VapC is a bacterial ribonuclease, the toxin of a toxin–antitoxin pair.

Target sequence: MGLMLNTNVFIHSERSKSQIDFSPWEEYGDVYISAVTVSELLVGVHYADNESRRARRSAFVESILSKVPVLDFNTEVARVHAGLFASLSRQGMMIGAHDLIISATALVHNCAVLTENKNEFERVPGLETILFIKT

Its binding site was mostly helical, combining nonpolar residues such as Phe10, Leu41, Val43, Tyr47, Phe60 and Val61 with charged ones, including Glu40, Arg53, Arg56 and Arg57. Loops contributed Ile11, His12, Glu14 and Asp49.

The first baseline was a 65-residue minibinder: GKYDGDPELLRRARKLIEDPNVTPEDRDIVMKFYFDVLFGYEEDEEEEVEALYQKWLEIKKKYGQ

The predicted pose of the binder on its target:
């Protein structure tokens, strides 16, 4: 089983002056991020309004990409995503578009999702969610 | 900075970013604030980010959030 980081959790931990301690979650195995998370980070690089911000954000994102495997949105993920979309929409329980992609990716790869906000992810059937609390 | 990584600010700003009723101009301001909070910012950028925070508060009120 793997552990998929939601954007906020990963960035907060890497940004802090203390090192990330994954010991509490070692039983979940390897750490991953979704390709949609990579997209969200790179949007932030493009939204930097000066060269200093852009350079800092770019270096941070490239450091992550050099360390953390990325899980792609492929056809297998798309099939799971479509089923979740239809089911949650019919129930009036839709979650954010990127969160649904992250959820489908995690399900395909048998990952739990580590997040600062469990509420939306808990709506996804079969998905294990873990609340990250900043210390 | 002061707002670095604040999960509640990120959640609320993202809600406005995703709201189709928000104008492109207002969305652009909220996006800039969102990413300064997400990636963090330096001490010499604090006045600029505080100004963005105040604009975000005005935009939040404008859209009833």
């Amino acid at each position: 089983m793997g552990l998929m980081l939601n954007t906020n959790v990963f960035i907060h931990s890497e940004r802090s002056k203390s090192q990330i301690d994954f010991s509490p979650w070692e039983e979940y195995g390897d750490v991953y991020i979704s390709a949609v998370t990579v997209s969200e980070l790179l949007v932030g690089v493009h939204y930097a309004d000066n060269e200093s911000r852009r350079a800092r954000r770019s270096a941070f994102v490239e450091s992550i990409l050099s360390k953390v495997p990325v899980l792609d949105f492929n056809t297998e993920v798309a099939r799971v995503h479509a089923g979740l979309f239809a089911s949650l929409s019919r129930q009036g329980m839709m979650i954010g578009a990127h969160d649904l992609i992250i959820s489908a990716t995690a399900l395909v790869h048998n990952c739990a999702v580590l997040t600062e906000n469990k509420n939306e992810f808990e709506r996804v059937p079969g998905l294990e969610t873990i609340l990250f609390i900043k210390t | 900075g002061k707002y670095d990584g604040d999960p509640e600010l990120l959640r609320r700003a993202r809600k406005l970013i995703e709201d189709p009723n928000v104008t492109p101009e207002d969305r652009d301001i909220v996006m800039k604030f969102y990413f300064d909070v997400l990636f963090g910012y330096e001490e010499d950028e604090e006045e600029e980010v505080e100004a963005l925070y105040q604009k975000w508060l005005e935009i939040k009120k404008k859209y009833g959030q």

All structures and binding changes here came from a computer model's assessment of predicted interfaces, with nothing measured. Each mutant was made from the baseline, the best design so far, and compared with it. Mutations always refer to the binder.

## Mutant 1: p.Phe35Ser

Phe35, in helix 2, rested against target Val43, Gly44 and Tyr47. With serine there, computed binding went down. The small side chain only grazed the target, probably leaving this nonpolar patch uncovered.

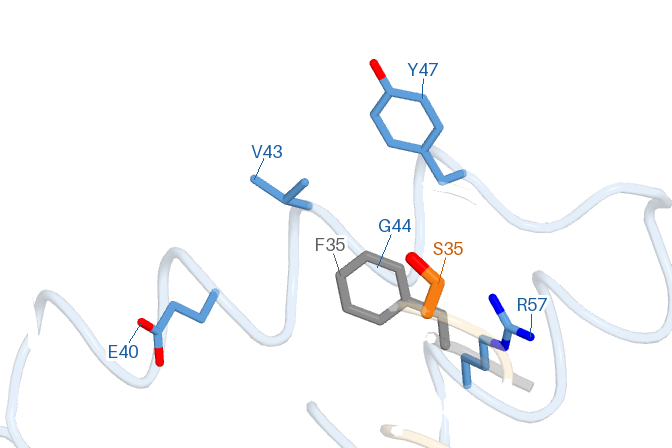
p.Phe35Ser near target Val43, Gly44 and Tyr47, with the old side chain gray, the new one orange and target residues blue. Throughout, dashed lines are the polar contacts of just the one model drawn; the text counts only contacts that most of the models share.

## Mutant 2: p.Asp36Gln, p.Gly40Glu

Asp36 in helix 2 formed salt bridges with target Arg53 and Arg57, while loop residue Gly40 brushed target Arg15. Computed binding went down for the pair. Glu40 gained contact with target His12 and Arg15, but neutral Gln36 managed only a hydrogen bond to Arg57. Losing the charge may have outweighed the gain.

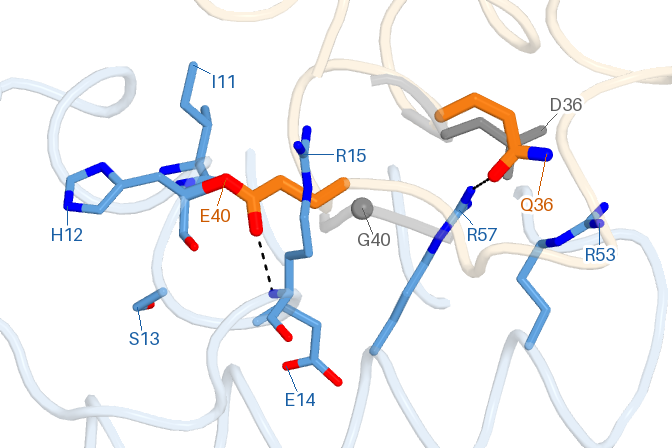
p.Asp36Gln and p.Gly40Glu with target His12, Arg15, Arg53 and Arg57.

## Mutant 3: p.Phe39Glu

Phe39 of helix 2 nestled among target Leu41, Gly44, Arg57, Phe60 and Val61. Glutamate sent computed binding down. It retained only Leu41 and Arg57, and a carboxylate was probably ill suited to such oily surroundings.

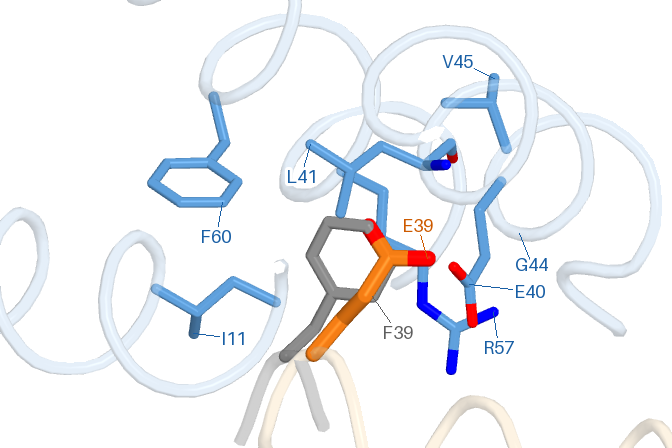
p.Phe39Glu among target Leu41, Gly44, Arg57 and Phe60.

## Mutant 4: p.Leu10Ser

Leu10, in helix 1, leaned on target Asn8. Computed binding went up, and this mutant became the baseline. Ser10 itself scarcely reached the target, but the binder shifted, and its Asp4 gained contacts with target Ile11, Ser13 and Lys134. The benefit may have come from that repositioning.

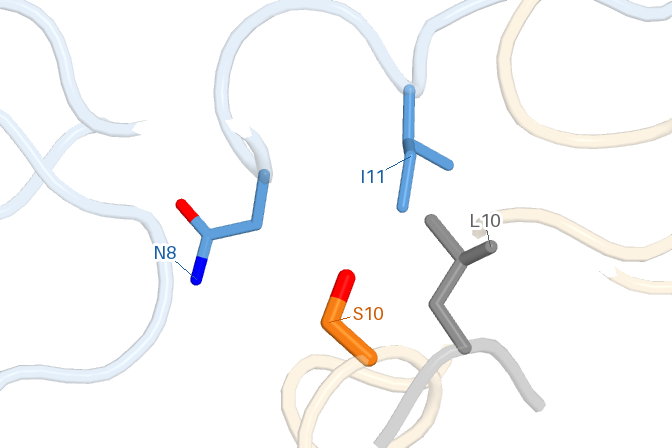
p.Leu10Ser beside target Asn8 and Ile11.

## Mutant 5: p.Asp4Asn, p.Lys32Arg

Asp4, in the opening loop, touched target Ile11, hydrogen-bonded to the Ser13 backbone and formed a salt bridge with Lys134. Lys32 in helix 2 lay against target Tyr47. Together the mutations took computed binding down. In a shifted pose, Arg32 paired with target Asp49, but Asn4 lost the aspartate's anchoring contacts, a possible cause.

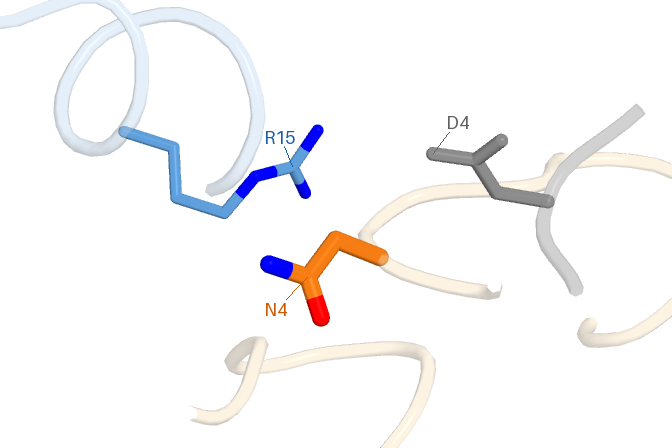
p.Asp4Asn near target Arg15, with the old binder laid onto the new pose.

## Mutant 6: p.Pro7Ala, p.Glu45Asp

Pro7 in helix 1 skimmed target Glu116 and Asn117. Glu45 in helix 3 rested on target Arg53 and formed a salt bridge with Arg56. Computed binding went down sharply. The pose moved and Ala7 met Asn117, but Asp45 held no stable contact, perhaps because aspartate is one carbon shorter.

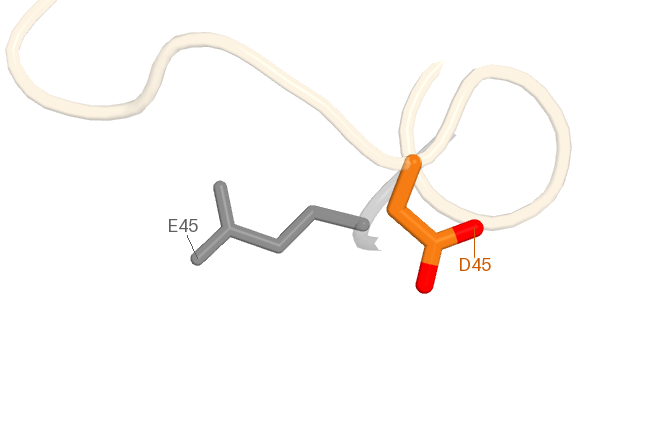
p.Glu45Asp, with the old binder laid onto the new pose and no target residue close enough to draw.

## Mutant 7: p.Gly1Met, p.Asp4Val, p.Val49Glu

In the opening loop, Gly1 grazed target Ser13 and Glu14, and Asp4 held Ile11, Ser13 and Lys134. Val49 in helix 3 just reached target Arg53. Here computed binding went far down. Met1 and Glu49 found little to touch, and Val4 lay against target His12. Losing Asp4's polar bonds may have contributed, though the mutations could not be separated.

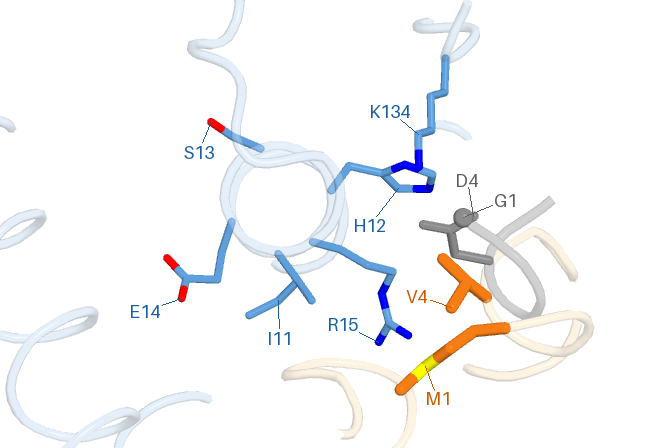
p.Asp4Val and p.Gly1Met with target Ile11, His12, Ser13, Arg15 and Lys134.

## Mutant 8: p.Val37Ser, p.Tyr41Leu

Val37 in helix 2 lightly touched target Ile11. Loop residue Tyr41 lay against target Glu14, their backbones hydrogen-bonded. The pair drove computed binding steeply down. Ser37 had no lasting contact, Leu41 moved to target Arg53, and binder Asp36 lost its salt bridge to that arginine, suggesting a disruptive loop rearrangement.

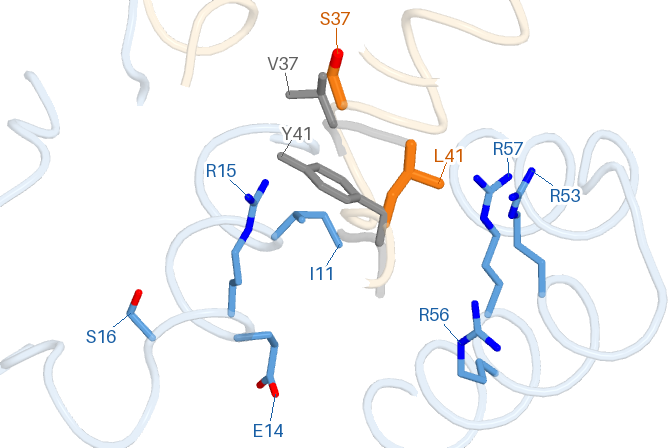
p.Tyr41Leu and p.Val37Ser with target Ile11, Glu14 and Arg53.

## Mutant 9: p.Asp4Asn

This time the loop aspartate, with its links to target Ile11, Ser13 and Lys134, was changed alone. Computed binding went down. The binder shifted and Asn4 merely brushed target Arg15, so the charge seemed useful on this baseline. This mutation could thus have accounted for the decline in mutant 5.

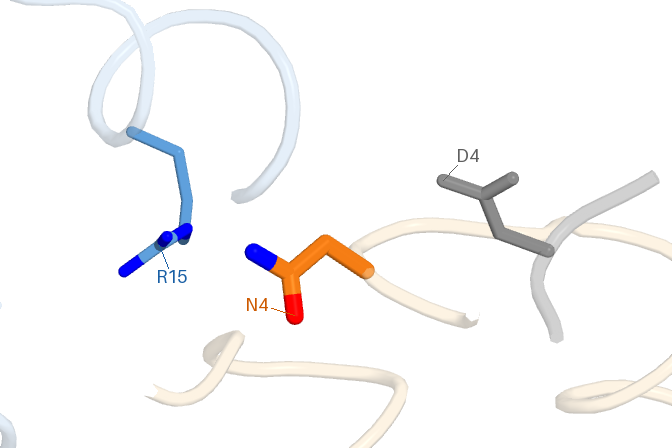
p.Asp4Asn and target Arg15, with the old binder superposed on the new pose.

## Mutant 10: p.Lys2Arg, p.Pro7Asp, p.Phe35Thr

Loop residue Lys2 grazed target Glu14, Pro7 in helix 1 grazed Glu116 and Asn117, and Phe35 in helix 2 covered Val43, Gly44 and Tyr47. With all three replaced, computed binding went down. Arg2 made no stable contact, Asp7 approached the like-charged Glu116, and Thr35 hydrogen-bonded to target Arg57 but left Val43 and Tyr47. Repulsion and lost packing were both plausible costs.

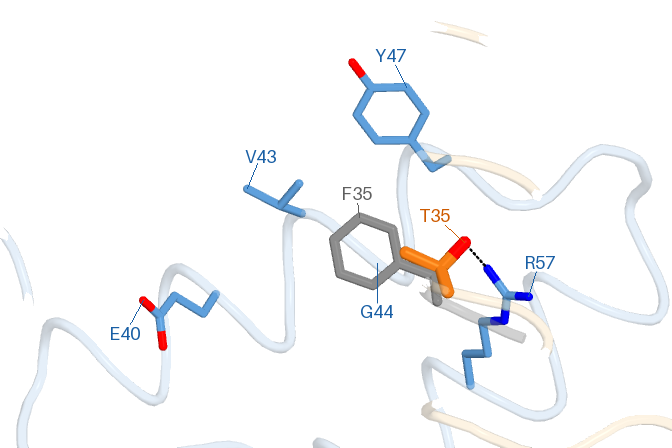
p.Phe35Thr near target Val43, Gly44, Tyr47 and Arg57.

## Mutant 11: p.Pro7Leu

Pro7 of helix 1 made only glancing contact with target Glu116 and Asn117. Leucine brought computed binding down. It settled against Glu116, but binder Asp4 lost Ile11 and Ser13, as with the other replacements at position 7. Proline's rigidity may have helped position the opening loop.

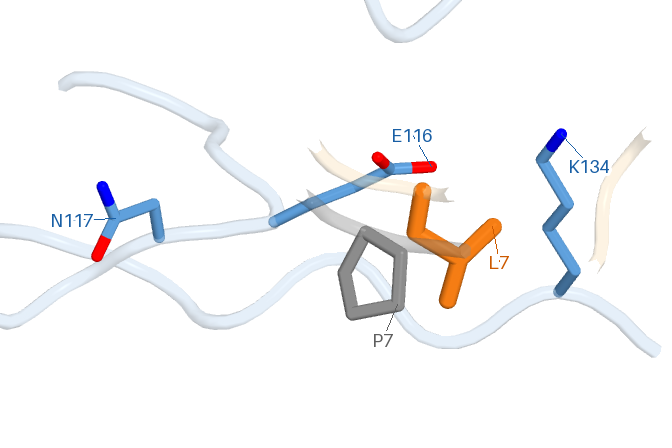
p.Pro7Leu near target Glu116, Asn117 and Lys134.

## Mutant 12: p.Asp4Asn, p.Leu38Phe

Loop residue Asp4 still held target Ile11, Ser13 and Lys134, while Leu38 in helix 2 sat against Thr7, Phe10 and Ile11. Computed binding went up, and both mutations entered the baseline. Phe38 kept leucine's partners, added target Leu41 and made a backbone hydrogen bond with His12. Asn4 touched His12 and hydrogen-bonded to Glu14. Since p.Asp4Asn alone had been unfavorable, the phenylalanine appeared responsible, probably by filling the nonpolar surface better.

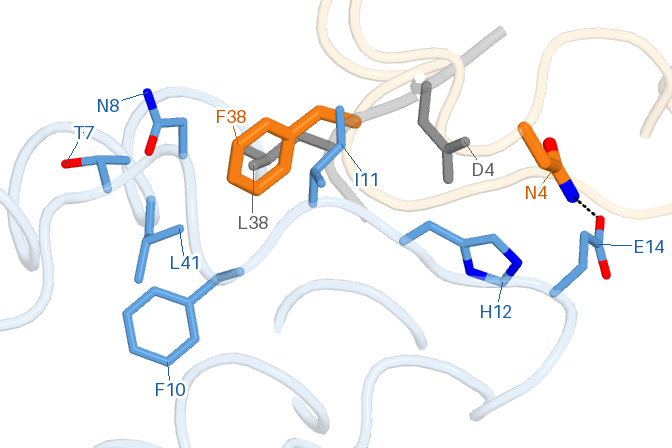
p.Leu38Phe and p.Asp4Asn with target Thr7, Phe10, Ile11, His12, Glu14 and Leu41.

## Mutant 13: p.Met31Ile

Met31 in helix 2 lay on target Tyr47. With isoleucine, computed binding went down a long way. Ile31 still touched Tyr47, so the local contacts did not explain the drop. Hydrogen bonds to target His12, Glu14 and Lys134 vanished elsewhere, and the branched side chain may have altered how the binder sat.

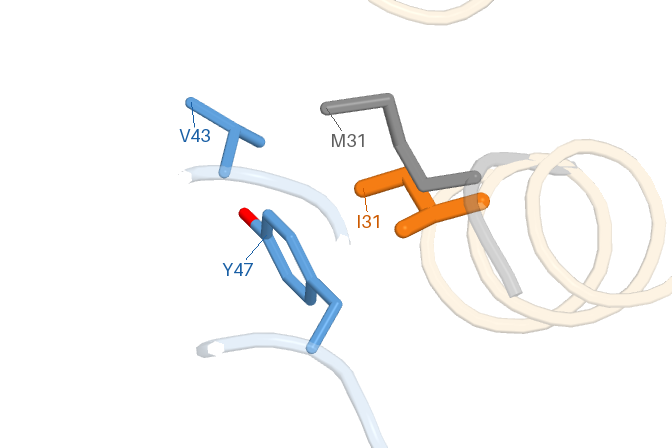
p.Met31Ile beside target Val43 and Tyr47.

## Mutant 14: p.Gly1Asn, p.Asp6Ile, p.Met31Leu

In the opening loop, Gly1 brushed target Glu14, and Asp6 brushed Ile11 and Lys134. Met31 in helix 2 contacted Tyr47. Computed binding went down heavily. Asn1 and Ile6 had no steady partners, while Leu31 kept Tyr47. A preference for flexible, unbranched methionine would fit both replacements at position 31, but the loop mutations could also have mattered.

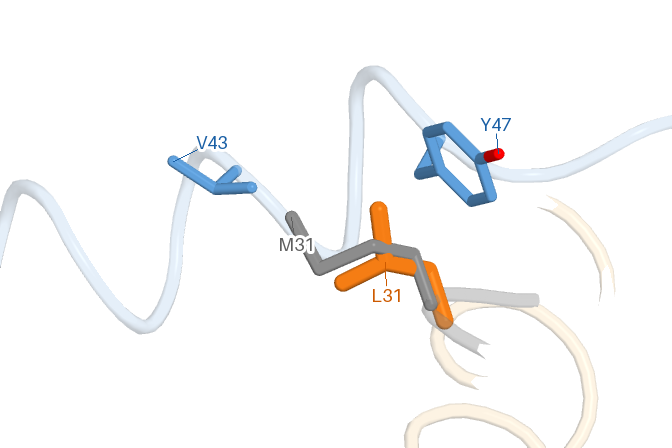
p.Met31Leu beside target Val43 and Tyr47.

## Mutant 15: p.Ser10Leu, p.Asp28Asn, p.Lys32Arg

Ser10 in helix 1 grazed target Ile11. In helix 2, Asp28 grazed target Tyr47, and Lys32 now formed a salt bridge with Asp49. This combination sent computed binding up and became the baseline. Leu10 rested on Ile11, Asn28 remained peripheral, and Arg32 preserved the salt bridge. No single mutation could be credited, but leucine's return, with a different partner than at the start, suggested that the preference at position 10 depended on the rest of the interface.

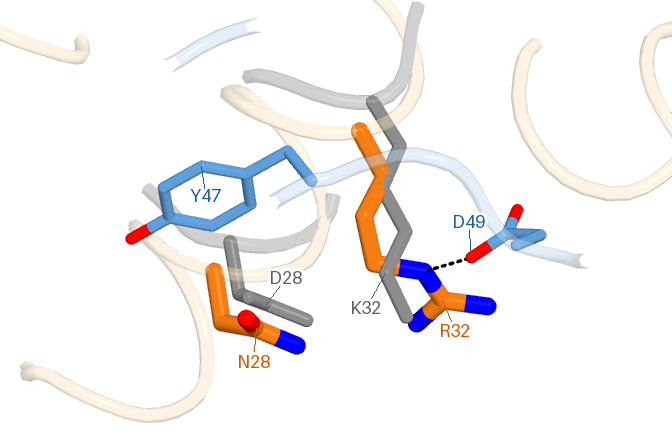
p.Lys32Arg and p.Asp28Asn with target Tyr47 and Asp49.

## Mutant 16: p.Asn4Asp, p.Asp6Asn, p.Phe38Leu

Loop residue Asn4 contacted target His12 and Glu14, while nearby Asp6 had no stable partner. Phe38 in helix 2 spanned target Thr7, Phe10, Ile11 and Leu41. Computed binding went down markedly. Asp4 paired with target Arg15 and Asn6 stayed free. Leu38 lost Phe10, Leu41 and the backbone bond to His12, consistent with the ring's value, though it was not changed alone.

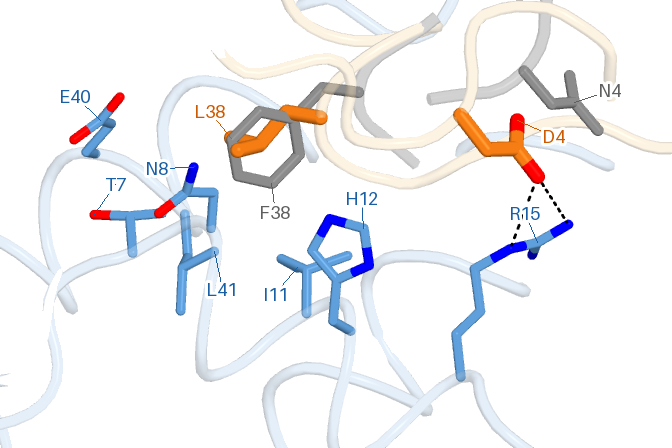
p.Phe38Leu and p.Asn4Asp with target Thr7, Ile11, His12, Arg15 and Leu41.

## Mutant 17: p.Glu45Asp

Glu45 in helix 3 lay along target Arg53 and formed salt bridges with both Arg53 and Arg56. Shortening it took computed binding far down. The model could not place this mutant reliably, so its contacts were unknown. Because the charge was unchanged, reach was the likely issue, as in mutant 6.

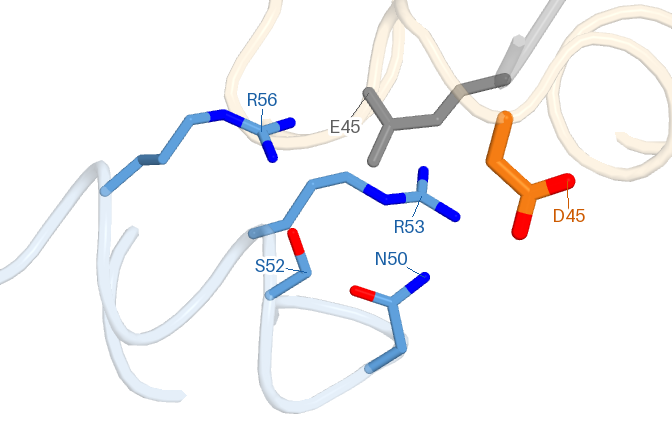
p.Glu45Asp near target Arg53 and Arg56, with the mutant laid onto the earlier design's pose.

## What the target favored

The best design was mutant 15: GKYNGDPELLRRARKLIEDPNVTPEDRNIVMRFYFDVFFGYEEDEEEEVEALYQKWLEIKKKYGQ

Its computed binding was far above that of the start, with a confidently predicted interface. Its net mutations were p.Asp4Asn, p.Asp28Asn, p.Lys32Arg and p.Leu38Phe.

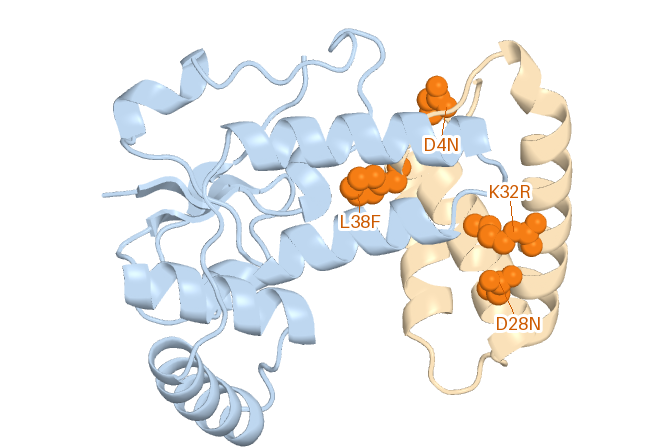
The final complex, with the target pale blue, the binder pale orange and side chains that differ from the start as orange spheres.

The predictions favored large nonpolar side chains along binder helix 2: Phe35 over target Val43, Gly44 and Tyr47; Phe38 against Thr7, Phe10, Ile11 and Leu41; Phe39 among Leu41, Phe60 and Val61; and Met31 on Tyr47.

Around this core they favored complementary charges. Binder Glu45 needed its full length for target Arg53 and Arg56. With less direct evidence, Asp36 suited target Arg53 and Arg57, and a positive residue at binder position 32 suited Asp49. Preferences at binder positions 4 and 10 varied with context.

The predictions argued against small or charged replacements for the core phenylalanines, branched residues at position 31, shortening Glu45, and replacing Pro7.